Single-residue swaps in a minibinder against a Reichenbachiella STAS/SEC14 protein

The target was a STAS/SEC14 domain-containing protein from Reichenbachiella, or possibly one domain of it: MSSFYENEGFVTTHLDLSDKSMHIKWAKLSNDAVIEACCLAQIEQVKNGIVRMYLDVSDAVGVPTQERQKWFETVLFPAFSEHGLKVAVTILPSSAITKLASKKWVKTSSPFSFDMFEAQDLEAAKELAAGY

The starting design was a 69-residue minibinder with three helices: SLSFMYIINFIIFFAAVHHNFLKEKRKEGDEDAVEEASRLFYELLEAAENGDDDAFEDTYDKFAALLNQ

Here is the predicted structure of the unmutated complex.
């Protein structure tokens, strides 16, 4: 298990080089500086050949500021696209997935060169990412 | 104005964190917090569905303030 960023109480990470994936698990999303530092480290992993991302927010508390969320679209996701990320799967509680589906949100094609999915656990997430 | 992908990412994060917030506040018996969080979540979804950027941003701030306490 190879960690590329850690911040106690906020986030843990590890790489799985067997499938060229990075795994990020958030505990607390209310510190913009921690979010920025972790996300910059994620970009470095994609530059180094990581192609799959598993983002686990199933136990997370707190949310980023609006400005930080905008930063994801304008900086982070373009950098992932530029450096060759192929797929990102967000892991969230199954009841949250059901709630989103009950509103019949229409998934749109990613405007970035990588695809995005949602799953209830890592096993389901890996099945979604298997063809990438 | 807000892009559609930006709004979708917000809703995913809020759905997960809102779920965890409700779970904790129900355990504490804080029915006022449960009711407020539930209302704000559906207001956020409604604003997104209607394309109402001002309502989305206002609701976002109120909801984030509640969740980040």
């Amino acid at each position: 298990m190879s960690s590329f960023y850690e911040n106690e109480g906020f986030v843990t990470t590890h790489l799985d080089l067997s499938d060229k994936s990075m795994h990020i698990k958030w505990a607390k999303l209310s510190n913009d500086a921690v979010i920025e530092a972790c996300c910059l480290a994620q970009i470095e992993q994609v530059k180094n050949g990581i192609v799959r991302m598993y983002l686990d927010v199933s136990d997370a508390v707190g949310v980023p500021t609006q400005e930080r969320q905008k930063w994801f679209e304008t900086v982070l996701f373009p950098a992932f696209s530029e450096h060759g990320l192929k797929v990102a799967v967000t892991i969230l509680p199954s009841s949250a997935i059901t709630k989103l589906a009950s509103k019949k949100w229409v998934k749109t094609s990613s405007p970035f060169s990588f695809d995005m999915f949602e799953a209830q656990d890592l096993e389901a997430a890996k099945e979604l990412a298997a063809g990438y | 104005s807000l892009s559609f992908m930006y709004i979708i990412n917000f809703i995913i994060f809020f759905a997960a964190v809102h779920h965890n917030f409700l779970k904790e506040k129900r355990k504490e018996g804080d029915e006022d917090a449960v009711e407020e969080a539930s209302r704000l979540f559906y207001e956020l979804l409604e604003a997104a569905e209607n394309g109402d950027d001002d309502a989305f941003e206002d609701t976002y701030d109120k909801f984030a303030a509640l969740l980040n306490q």

At the site, binder helix 1 lay between target residues 57–73 on one side and 92–118 on the other. Helix 2 met target Lys99 and Trp105, while helix 3 ran along the target from Gly62 to Gln69. All structures and binding outcomes were computed, and none was measured. Each round made one swap in the current lead, initially the starting design.

Round 1 made D61S in helix 3, where the aspartate hydrogen-bonded to target Gln66. Predicted binding was about the same, and the swap was not kept. Serine made the same bond, suggesting that the charge was dispensable.

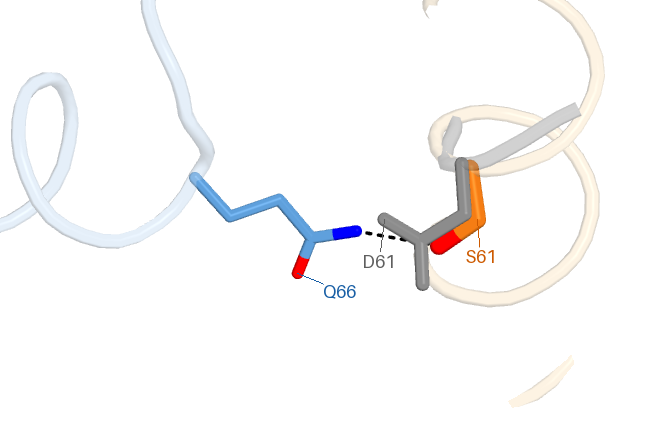
D61S beside target Gln66, with the old side chain in gray, the new one in orange and target residues in blue. In every panel, a dashed line is a polar contact in that particular model; the text counts only contacts that most of the models share.

Round 2 tested A15W in helix 1, replacing an alanine that rested against target Leu100. The variant came out about level and was set aside. Tryptophan reached target Ala96, Lys99 and Lys103 instead, while binder Ala48 lost target Trp105, so gains and losses may have cancelled.

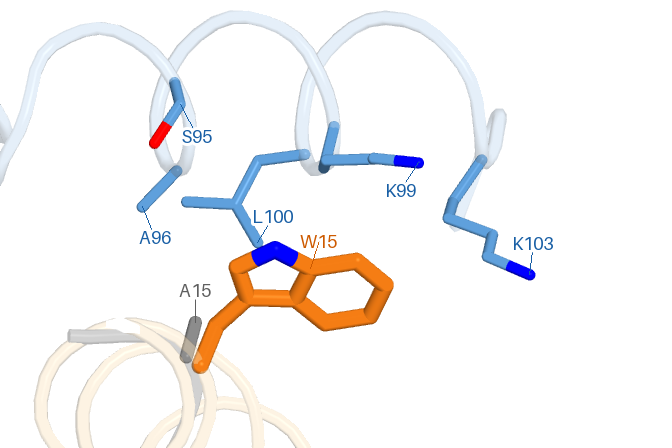
A15W with target Ala96, Lys99, Leu100 and Lys103.

In round 3, Y60V replaced a helix 3 tyrosine that hydrogen-bonded to the backbone of target Pro64 and touched Thr65, Gln66 and Gln69. The prediction hardly moved, and tyrosine stayed. Valine touched only Gln66, but new helix 1 contacts with target Thr90 and Val57 may have compensated.

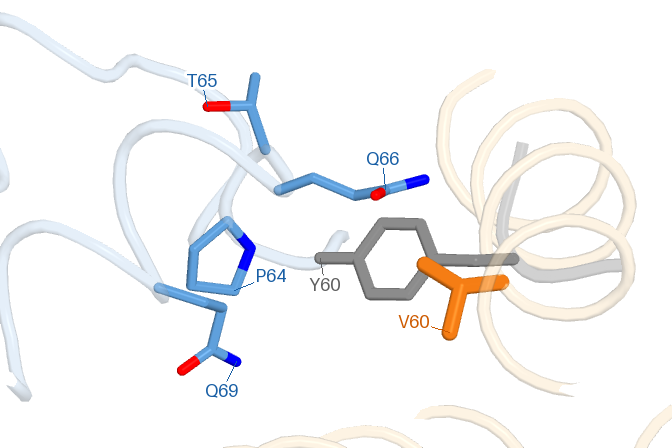
Y60V with target Pro64, Thr65, Gln66 and Gln69.

Round 4 made E57N in helix 3, where the glutamate met target Gln66 through packing and a backbone hydrogen bond. Predicted binding was similar, leaving the current lead in place. Asparagine kept the packing without the bond, which apparently mattered little.

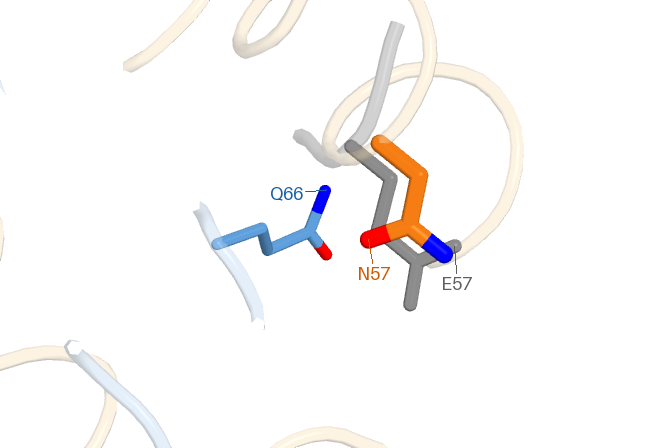
E57N beside target Gln66.

Round 5 returned to the binder alanine facing target Leu100 with A15L. The result was a near tie, and alanine remained. Leucine touched target Lys99 and Leu100, but binder Ala48 again lost target Trp105. The position seemed to accept bulk without profiting from it.

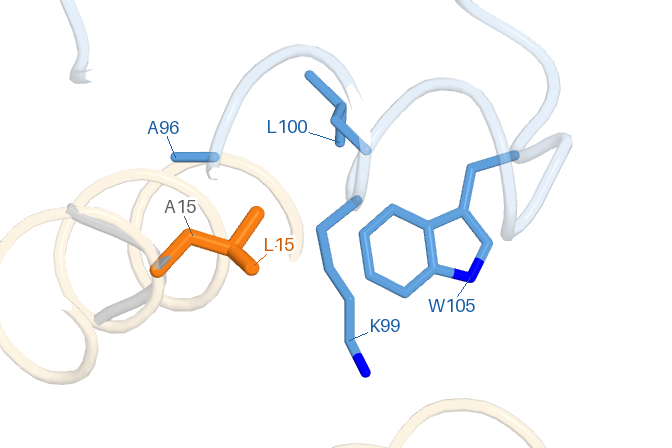
A15L with target Ala96, Lys99, Leu100 and Trp105.

In round 6, Y60H replaced the binder tyrosine lying along target Pro64, Thr65, Gln66 and Gln69. It made no clear difference to predicted binding and was dropped. Histidine hydrogen-bonded to Gln66, while binder Glu57 lost its bond to that residue. As with valine, a smaller footprint appeared sufficient.

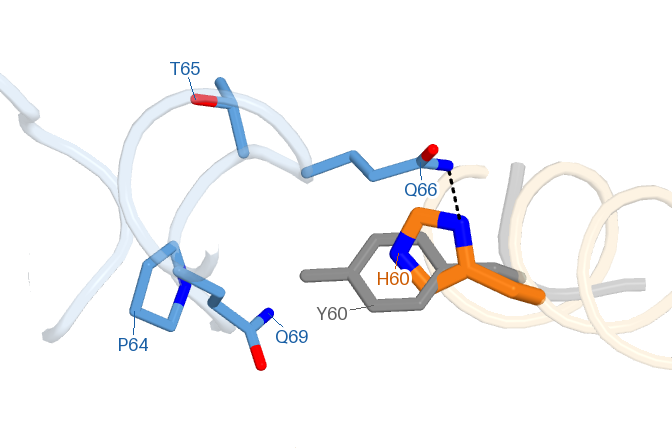
Y60H with target Pro64, Thr65, Gln66 and Gln69.

Round 7 tested A48M in helix 2, where the alanine touched target Trp105. The variant was a comparable predicted binder and was not retained. Methionine found no lasting partner on the target, suggesting that the original contact contributed little.

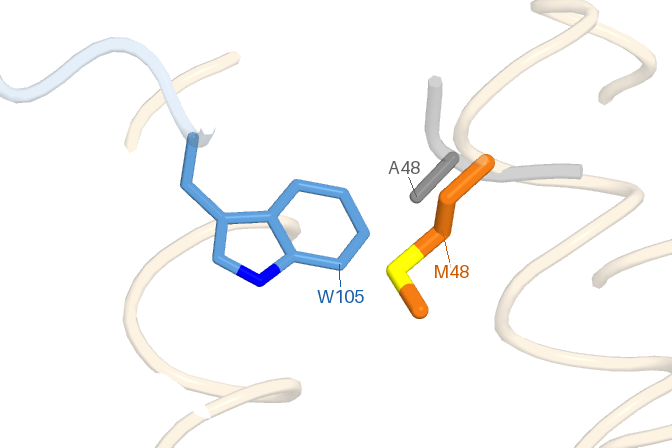
A48M beside target Trp105.

Round 8 made F4R at the start of helix 1, where the phenylalanine lay against target Thr108. The variant was predicted to bind more tightly and became the current lead. Arginine only grazed target Trp105, and binder Tyr6 gained a backbone hydrogen bond with target Glu73. A long polar side chain may suit this edge of the site better than an aromatic ring, though the contacts gave no firm explanation.

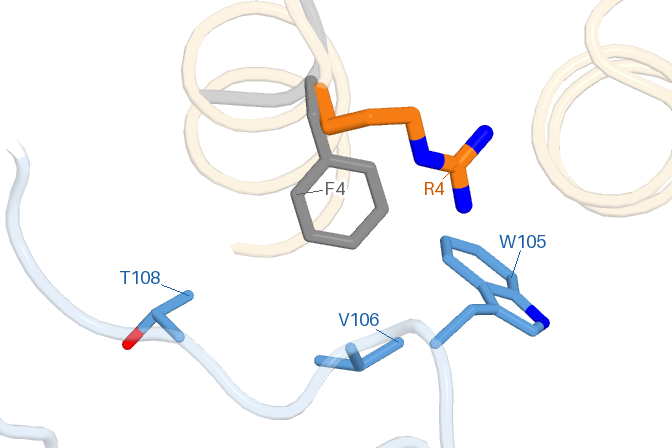
F4R with target Trp105, Val106 and Thr108.

In round 9, N68F replaced an asparagine near the end of helix 3 that touched target Ser30 and hydrogen-bonded to the backbone of Val63. The variant came out far behind in the prediction and was discarded. The binder could not be placed reliably, so its contacts were unknown. A phenyl ring cannot make that hydrogen bond, which was a plausible cause.

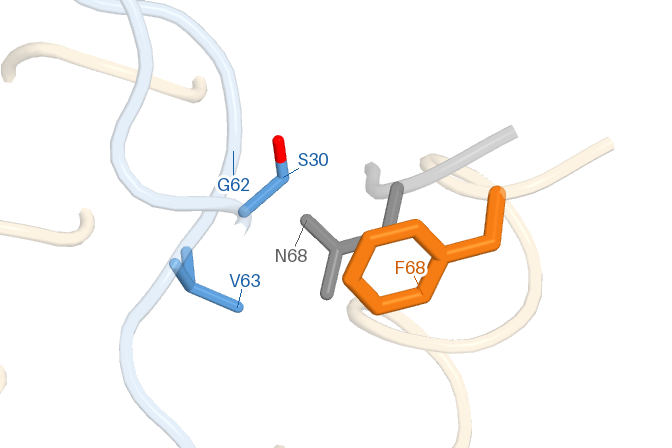
N68F with target Ser30, Gly62 and Val63.

Round 10 tested M5I in helix 1, where the methionine contacted target Ser110, Pro111 and Met116. Predicted binding held steady, and methionine stayed. Isoleucine kept Pro111 and Met116 and traded Ser110 for Glu73, so either hydrophobic side chain seemed able to cover this patch.

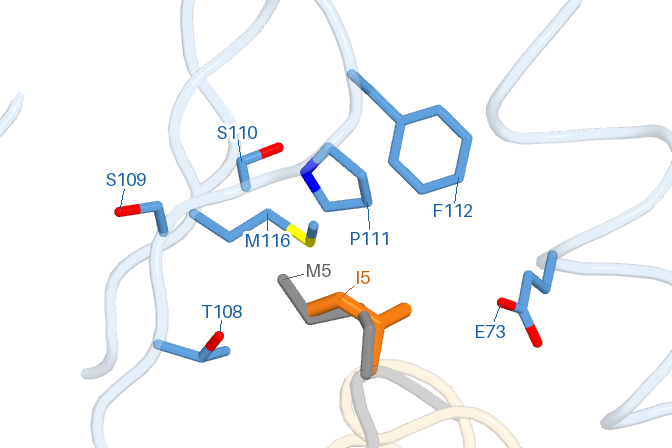
M5I with target Glu73, Ser110, Pro111 and Met116.

Round 11 made F13Y in the middle of helix 1, where the ring sat among target Leu29, Val57 and Pro64. The variant ranked alongside the current lead without replacing it. Tyrosine contacted target Leu55, Val57, Gln69 and Phe72, suggesting that this largely nonpolar pocket could accommodate a hydroxyl.

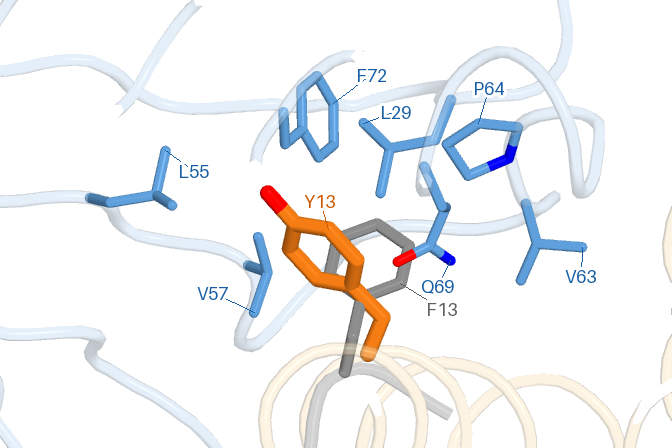
F13Y with target Leu29, Leu55, Val57, Pro64, Gln69 and Phe72.

In round 12, I11H replaced a helix 1 isoleucine that leaned on target Trp105. The prediction was essentially unchanged, and the swap was dropped. Histidine kept Trp105 and added target Leu100, so its ring probably substituted for the aliphatic packing.

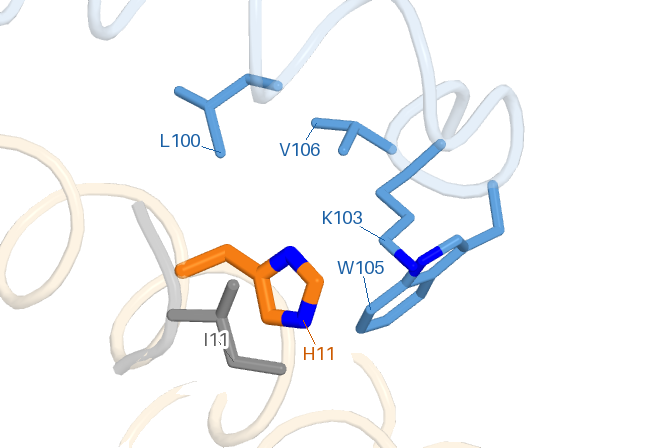
I11H with target Leu100, Lys103, Trp105 and Val106.

Round 13 tested F14M in helix 1, where the phenylalanine touched target Val63. The swap was predicted to strengthen binding and was carried forward with F4R. Methionine still touched Val63, and binder Tyr60, Phe63 and Ala64 now reached it too, although helix 1 lost some contacts. The flexible side chain may have let helix 3 settle closer to this target loop.

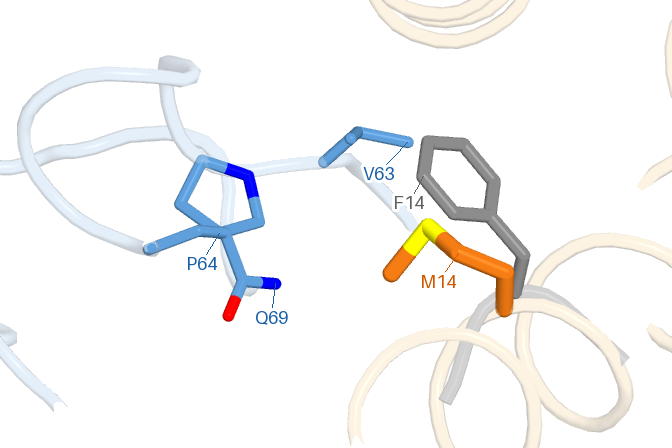
F14M with target Val63, Pro64 and Gln69.

Round 14 made N68S at the binder asparagine that packed against target Val63 and bonded to its backbone. The variant was a far poorer predicted binder and was rejected. Serine held no stable contact, and binder Phe63, Ala64 and Leu67 all lost target Val63. Although polar, serine was probably too short to make the bond that held this end of helix 3.

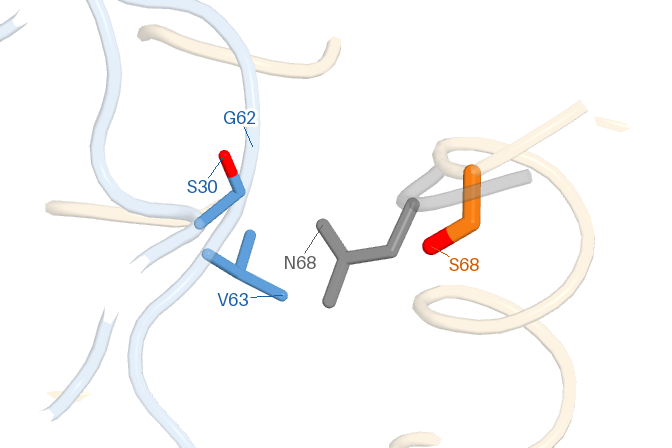
N68S with target Ser30, Gly62 and Val63.

In round 15, A16M replaced a helix 1 alanine lying against target Val57 and Leu92. The variant was predicted to bind much more weakly, so alanine stayed. Methionine kept only Leu92, while binder Ser3 lost its bond to target Glu73 and binder Ala48 and Glu49 lost target Trp105. These distant losses suggested that the added bulk shifted the binder.

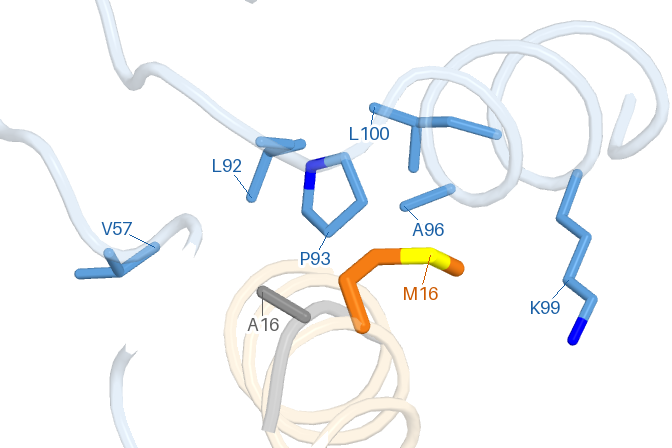
A16M with target Val57, Leu92, Pro93 and Leu100.

Round 16 tested R4P at the binder arginine, which in the current lead rested on target Trp105. The swap was predicted to weaken binding and was not kept. Proline made no persistent contact, and binder Tyr60, Phe63 and Ala64 lost target Val63. Proline has neither the reach nor the hydrogen-bond donors of arginine, which may explain the decline.

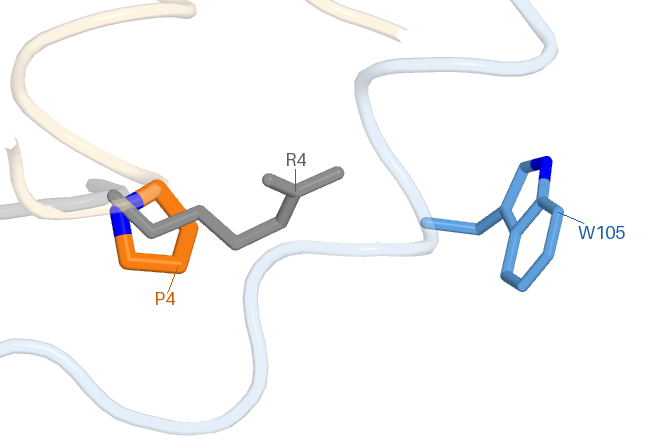
R4P beside target Trp105.

Round 17 made F10S in helix 1, where the phenylalanine pressed against target Gln69. The variant came out far ahead in the prediction and became the current lead. Serine only brushed Gln69, but binder Tyr6 gained a hydrogen bond to target Gln66, binder Met5 reached target Phe77, and binder Ile11 regained target Trp105. Some other contacts were lost, yet removing a large ring from this polar surface may have let helix 1 seat better.

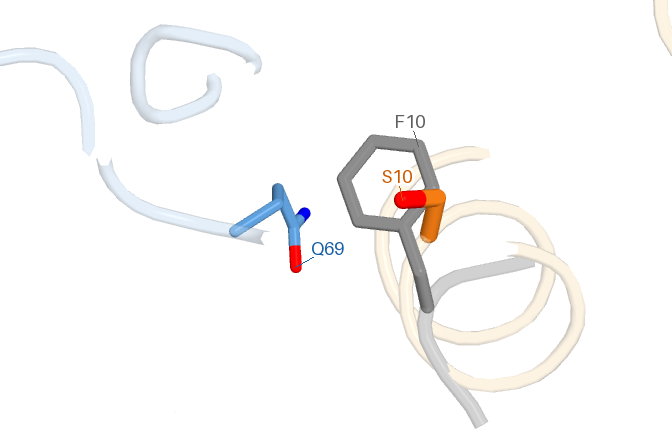
F10S beside target Gln69.

In round 18, A16I replaced the binder alanine facing target Val57 and Leu92. The variant was a much poorer predicted binder and was discarded. Isoleucine kept both partners and added target Ser58 and Pro93, but binder Ala15 lost target Leu100 and binder Asn20 lost target Asp59. As with methionine, the side chain probably exceeded the available space.

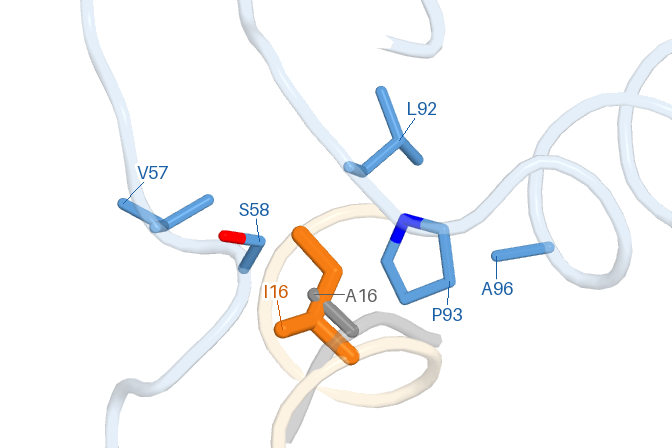
A16I with target Val57, Ser58, Leu92 and Pro93.

Round 19 tested Y6F in helix 1, where the tyrosine hydrogen-bonded to target Gln66 and lay against Gln69 and Lys70. Predicted binding was about the same, and tyrosine stayed. Phenylalanine packed against the same residues without the bond, suggesting that the hydroxyl was not essential.

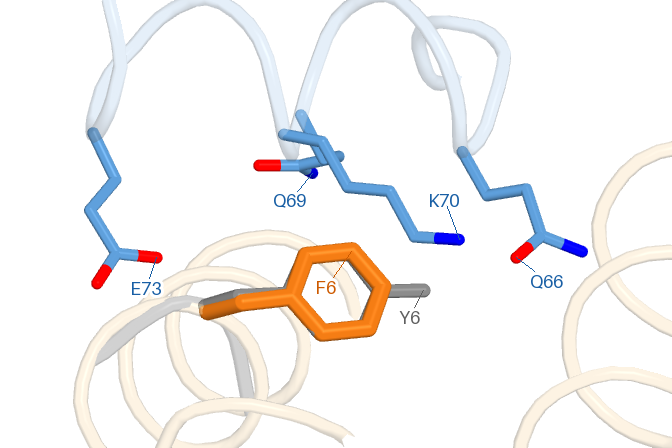
Y6F with target Gln66, Gln69, Lys70 and Glu73.

The best design, F4R+F10S+F14M, had a confidently modelled interface and was predicted to bind far more tightly than the starting design: SLSRMYIINSIIFMAAVHHNFLKEKRKEGDEDAVEEASRLFYELLEAAENGDDDAFEDTYDKFAALLNQ

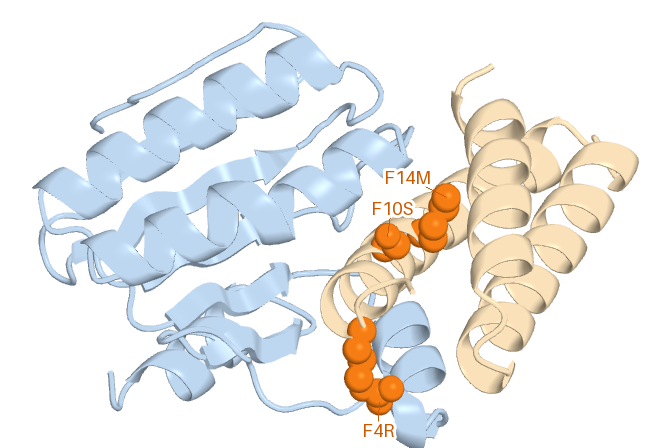
The final complex, with the target in pale blue, the binder in pale orange and the side chains of F4R+F10S+F14M as orange spheres.

In this complex, binder helix 1 carried most of the interface. Its Met5 covered target Phe77, Pro111 and Met116, its Phe13 sat among target Leu29, Leu55, Pro64 and Phe72, and its Val17 lay along the target loop from Ala60 to Val63. Binder His19 hydrogen-bonded to target Ser95, and binder Asn20 to the backbone of target Ser58 and Ala60. Helix 2 rested against target Trp105, and helix 3 against target Val63 and Gln66.

The predictions favored a binder with alanine at position 16, facing target Val57 and Leu92, and asparagine at 68, bonded to the backbone of target Val63. Over phenylalanine, they preferred a small polar serine at 10, a flexible methionine at 14 and a long, charged arginine at 4, which in the best design bonded to the backbone of target Trp105. Binder positions 5, 6, 11, 13, 15, 48, 57, 60 and 61 tolerated the swaps tried without clear gain. The changes to avoid, by prediction, were added bulk at 16, loss of the backbone-binding amide at 68 and proline at 4.